Nanobody designs against a bacterial transposase zinc-finger protein

A methionine sits among leucines on a helical stretch of this target, with an arginine-bearing loop on one side and a short strand on the other. The target is a bacterial zinc-finger domain-containing protein of the IS204/IS1001/IS1096/IS1165 transposase group, and the sequence may be just one domain of it.

Target: MTNSQEIFSIALGLEEPWQISSVSFDKDKSQLDIHLNFTKGYKFEAEDGNHYTAHDTVERSWQHLNFFQHHCYLHAKVPRVKQSDGKIRTQSVPWARPNSGFTLLFEAFSMLCESRVKILIQ

Starting nanobody: EVQLVESGGGLVQAGESLRLSCAASGSNINILLAGWYRQPPGKQREGVAAILPNGLALYAESVKGRFAISKANAKNTVYLQMNSLRPEDTAVYYCKVITASGSYWGQGTQVTVSS

Every structure and outcome here comes from prediction, and none from experiment. Residues are numbered sequentially along each chain, without an antibody numbering scheme. All mutations are in the nanobody, and each design is made from the best one so far, the template, and compared with it.

At the start, the nanobody's L33 and Y37 lie against that methionine, the target's M111. L52, P53 and L58 of CDR2 cover the target's L104, L105, A108 and F109. The nanobody's L32 and I98 meet R97 in the target loop, A100 meets P98, and framework R45 reaches the target's I119.

The first design changes L to F at position 32, L to Y at 33, L to Q at 58 and Y to L at 59. It is predicted to bind far worse, and no reliable pose emerges. The three leucines had covered the target from R97 to M111. Aromatic rings may crowd that surface, and glutamine is a polar partner for the target's A108 and F109, but the effects cannot be separated.

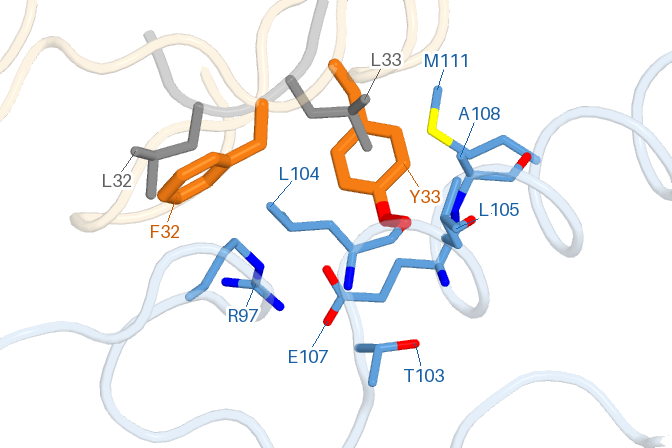
L to Y at 33 and L to F at 32 near the target's R97, L104, A108 and M111, with old side chains gray, new ones orange and target residues blue. Here and below, any dashes link polar atoms that lie close in one sampled model; a bond that most other predictions lack is treated as absent in the text.

Y to L at position 59, taken alone, leaves the prediction about level, and the template stays. Either side chain only grazes the target's L112, so there is little to gain or lose in this pose. This mutation by itself does not explain the previous result.

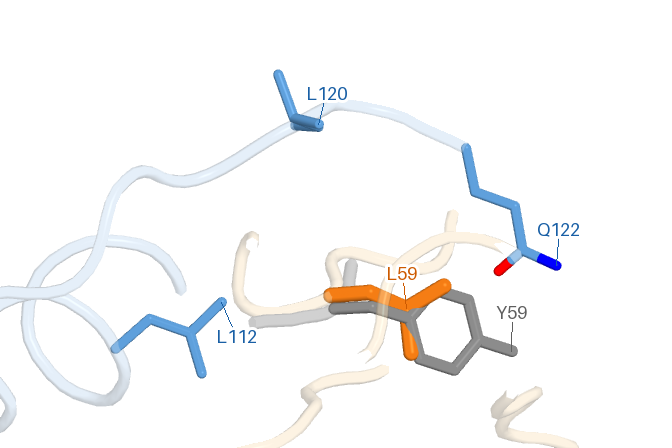
Y to L at 59, with the target's L112, L120 and Q122.

The next design has P to S at position 53, N to T at 54, I to R at 98 and T to V at 99. The modelled interaction gets weaker and the pose becomes uncertain. Positions 54 and 99 had no stable contact, whereas P53 lay on the target's L104 and I98 on its R97. Serine offers less nonpolar surface, and an arginine beside R97 could be repelled, so either might contribute.

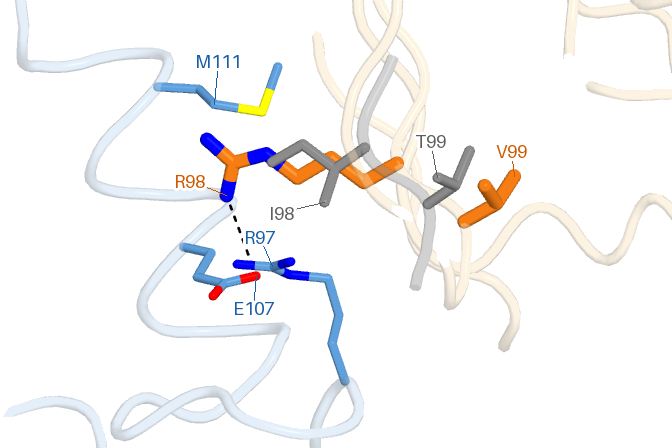
I to R at 98 and T to V at 99, with the target's R97, E107 and M111.

Combining L to Y at position 32, A to Q at 50, L to F at 56 and L to T at 58 is expected to hurt badly. The model cannot place the nanobody with confidence. A50 sat just off the target's A108, M111 and L112, an awkward spot for a long polar side chain, and threonine would cover less of the target's F109 than L58 did. The larger rings at 32 and 56 may add to the trouble.

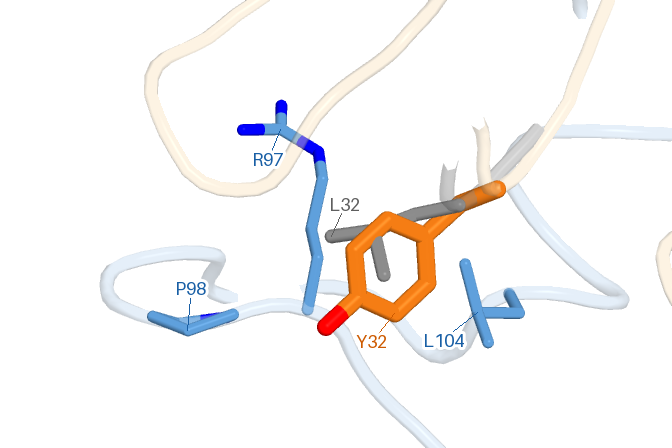
L to Y at 32, with the target's R97, P98 and L104.

With G to L at position 35, the design is predicted to bind better and becomes the template. Glycine hardly reached the target's M111, while leucine rests on both M111 and L112, apparently filling a hydrophobic gap. The pose shifts too. The nanobody's A50 settles on the target's L112, its L56 settles on L105, and its G47 backbone forms a hydrogen bond to S115. In exchange, its L33 leaves the target's E107 and its Y37 leaves M111.

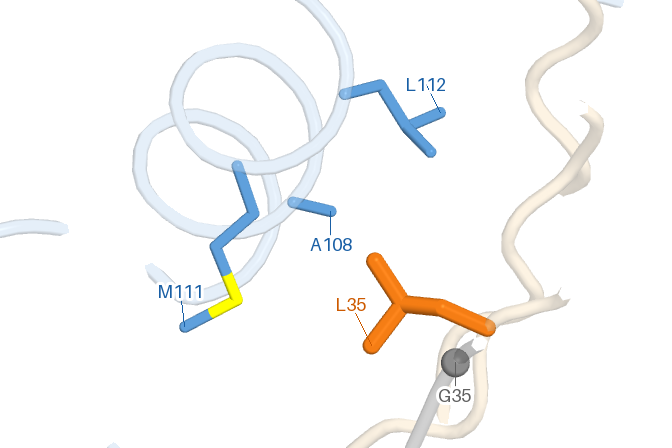
G to L at 35, with the target's A108, M111 and L112.

A to I at position 57 together with Y to L at 59 comes out ahead in the prediction, and both are carried forward. In the shifted pose, these positions pair with the target strand through backbone hydrogen bonds, 57 to Q122 and 59 to L120, with the side chain at 59 lying on Q122. All of that is present before and after, and the visible gain is the nanobody's Y37 meeting the target's L112. Isoleucine favors an extended backbone and may steady the pairing, but neither mutation can be credited alone.

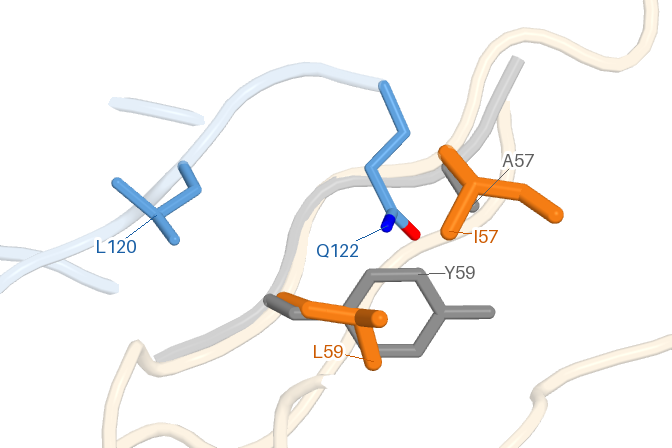
Y to L at 59 and A to I at 57, with the target's L120 and Q122.

Another design makes L to Q at position 32, L to G at 35, I to A at 57 and L to Y at 59. It is inferior by the score. Q32 still rests on the target's R97, but the other mutations restore the starting residues, and the pose slides back toward the original. Position 35 loses its hold on the target's M111 and L112, and the hydrogen bonds to S115, L120 and Q122 disappear. A few old contacts return, evidently too little to compensate.

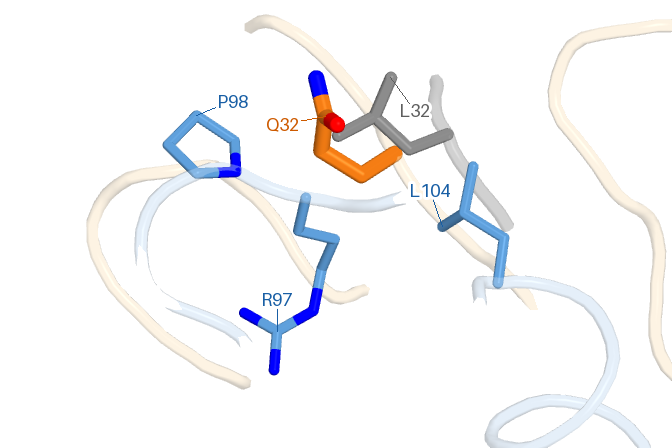
L to Q at 32, with the target's R97, P98 and L104.

Pairing L to F at position 32 with I to G at 98 makes the modelled interaction much weaker, with no dependable pose. In the template, L32 lies on the target's R97 and I98 now lies on its M111. One side chain grows while the other vanishes, and this design cannot tell us which matters.

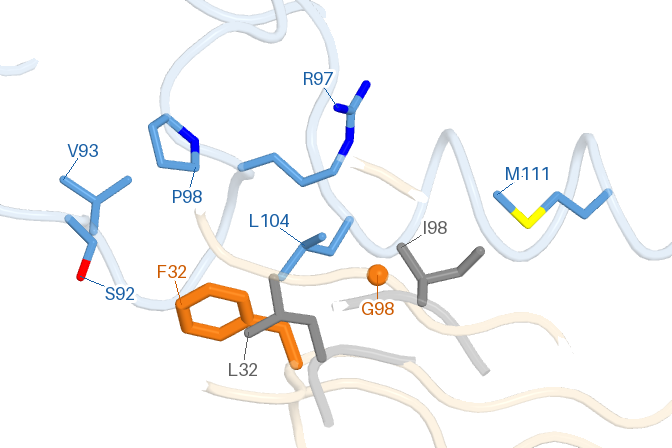
L to F at 32 and I to G at 98, with the target's R97, P98, L104 and M111.

A design with L to F at position 32, L to F at 58, L to V at 59 and I to L at 98 is predicted to bind worse. Yet F32 adds the target's P98 and L104, F58 adds I119, L98 adds R97, and V59 keeps the strand pairing. The only loss is between the nanobody's Y37 and the target's L112, so the contacts do not readily explain the result. Touching more residues need not mean fitting better.

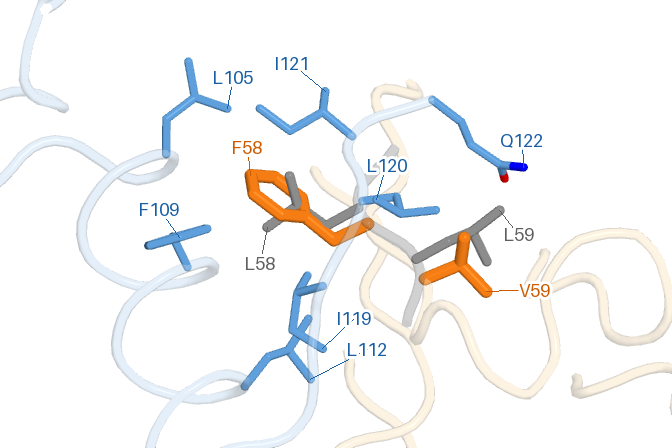
L to F at 58 and L to V at 59, with the target's L105, F109, L112 and I119 through Q122.

L to Y at position 35 with P to Y at 53 falls far behind in the prediction and gives no settled pose. L35 fitted against the target's M111 and L112, and P53 against its L104. Tyrosine may be too bulky at either place, and it brings a hydroxyl group to nonpolar surroundings.

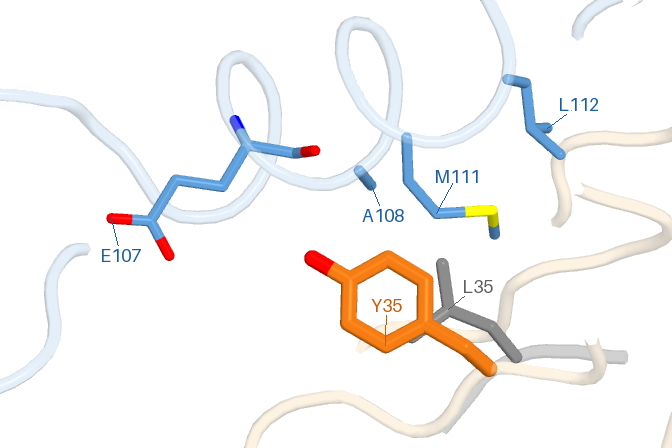
L to Y at 35, with the target's E107, A108, M111 and L112.

Next come L to A at position 33, L to G at 35, L to I at 58 and L to Y at 59, which together are expected to hurt greatly. The placement is again uncertain. Shrinking 33 and 35 removes side chains that covered the target's A108, M111 and L112. L58 had been nestled among the target's L105, A108, F109, L112 and I121, where even isoleucine's different branching might fit poorly.

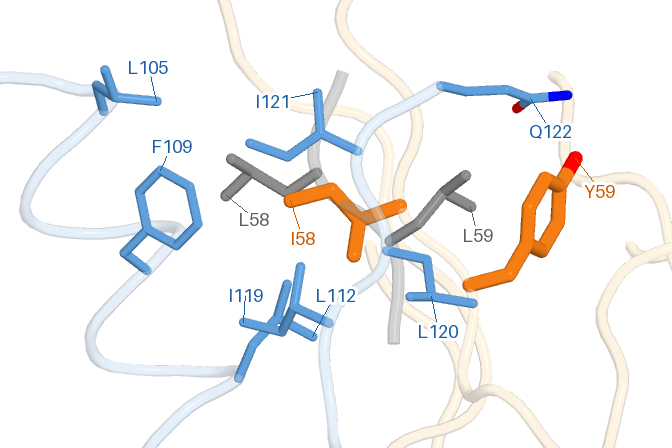
L to I at 58 and L to Y at 59, with the target's L105, F109, L112, L120 and I121.

The combination of L to I at position 35, N to T at 54, L to V at 58 and A to N at 100 is far inferior by the score and yields no trustworthy pose. N54 only brushed the target's L12 and G13, and A100 lay on its P98. Positions 35 and 58 stay hydrophobic but now branch close to the backbone, which may spoil their reach toward the target's L112. The other two mutations leave that reading unproven.

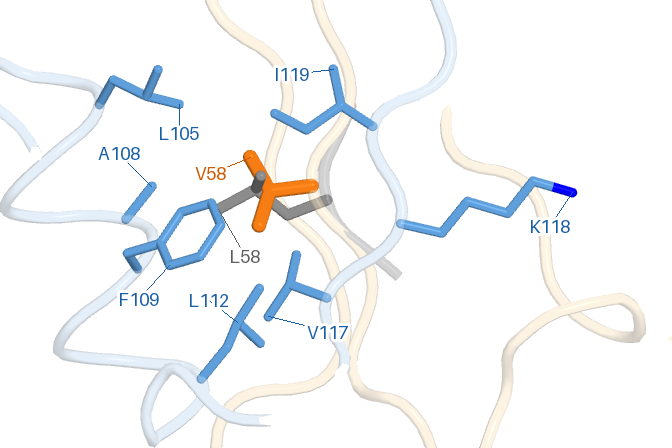
L to V at 58, with the target's L105, A108, F109 and L112.

A to G at position 34 makes essentially no difference to the predicted binding and is not adopted here. Neither residue has a lasting contact with the target. The nanobody's L58 picks up the target's I119, without apparent benefit.

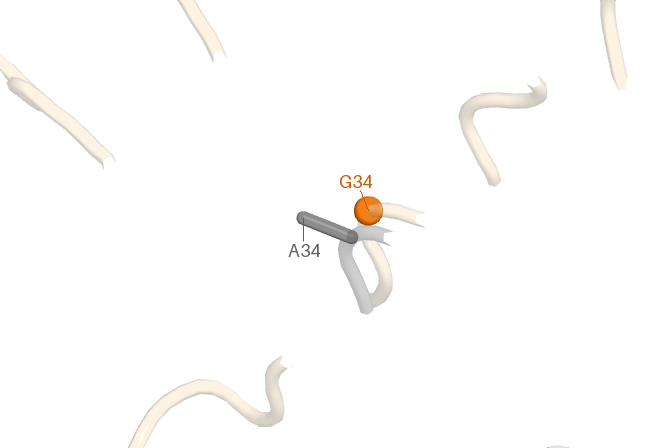
A to G at 34, with no target residue close enough to be drawn.

With L to G at position 35 and L to Y at 59, the design is predicted to bind much worse and has no convincing pose. The template's packing at the target's M111 and L112 and its pairing with L120 are both at stake. Since Y59 paired with the strand well enough when L35 was present, losing that leucine is the likelier cause. Keeping I57 does not rescue the design.

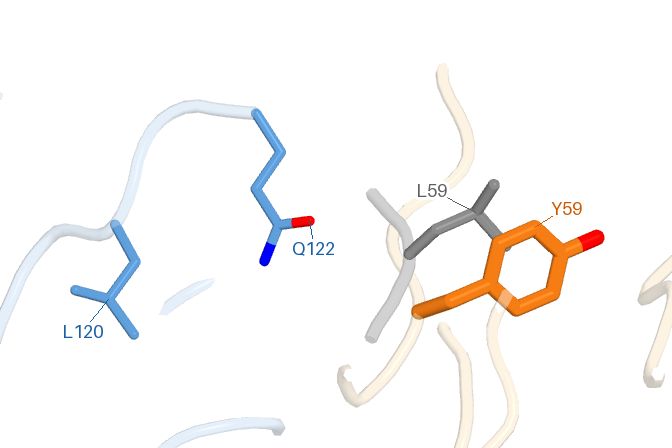
L to Y at 59, with the target's L120 and Q122.

After L to Y at position 52 and L to V at 56, the modelled interaction gets far weaker, and the nanobody's position is unresolved. L52 covered the target's L104 and L105, while L56 bridged its L105 and I121. Tyrosine may overfill the first spot, or valine may fall short in the second.

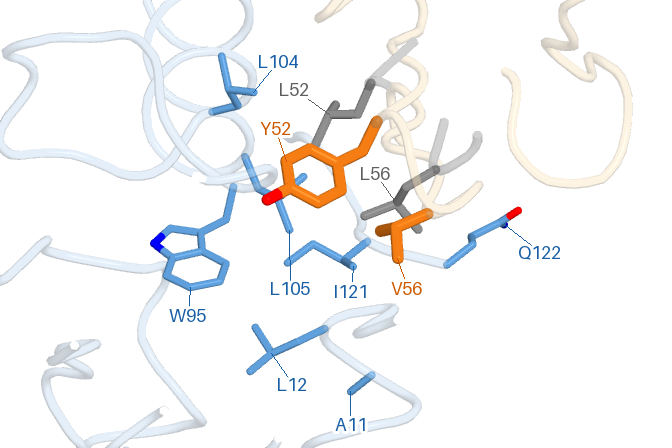
L to Y at 52 and L to V at 56, with the target's L12, L104, L105 and I121.

A design with A to G at position 34, I to G at 98, G to Q at 102 and S to N at 103 comes out ahead in the prediction and becomes the template. Position 98 gives up the target's M111, and the nanobody's L33 leaves A108. However, N103 and the T99 backbone now hydrogen-bond to the target's R97, with G98 and Q102 just brushing it, and the nanobody's Y37 hydrogen-bonds to the M111 backbone. Glycine may let CDR3 present its oxygens to the arginine. The mutation at 34 was neutral alone, which points toward the CDR3 changes as a group. Glycine at 98 is clearly tolerated in this setting, despite its earlier showing alongside F32.

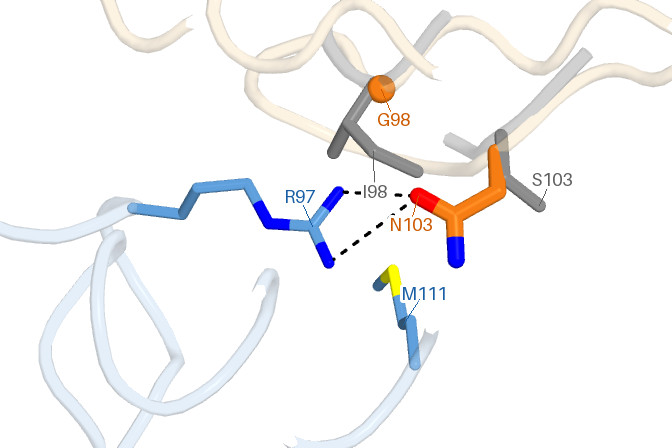
I to G at 98 and S to N at 103, with the target's R97 and M111.

That design is the best of the run. It is predicted to bind far better than the start, with a confidently modelled interface, and it carries G34, L35, I57, L59, G98, Q102 and N103.

Final nanobody: EVQLVESGGGLVQAGESLRLSCAASGSNINILLGLWYRQPPGKQREGVAAILPNGLILLAESVKGRFAISKANAKNTVYLQMNSLRPEDTAVYYCKVGTASQNYWGQGTQVTVSS

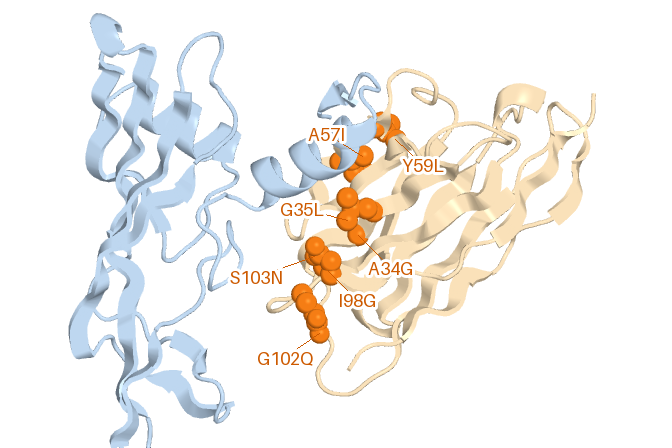
The final complex, with the target pale blue, the nanobody pale orange and side chains that differ from the start shown as orange spheres.

For this target, the predictions favor medium-sized aliphatic side chains over the helical face. The clearest case is leucine at nanobody position 35, against the target's M111 and L112. The nanobody's L33, A50, L52, P53, L56 and L58 complete the cover, with L58 reaching from the helix to the target's I121. Beside this patch, they favor backbone pairing of nanobody positions 57, 59 and 61 with the target's Q122, L120 and K118, with isoleucine at 57 and leucine at 59 the preferred combination. At the target's R97, they favor neutral hydrogen-bond acceptors, such as the nanobody's N103 and T99 backbone.

The predictions argue against leaving position 35 empty, adding aromatic bulk at 32, 33, 35, 52 or 53, replacing the leucine at 58, or placing a positive charge near the target's R97. Those cautions come from combined mutations, so they apply more firmly to the overall pattern than to any single residue.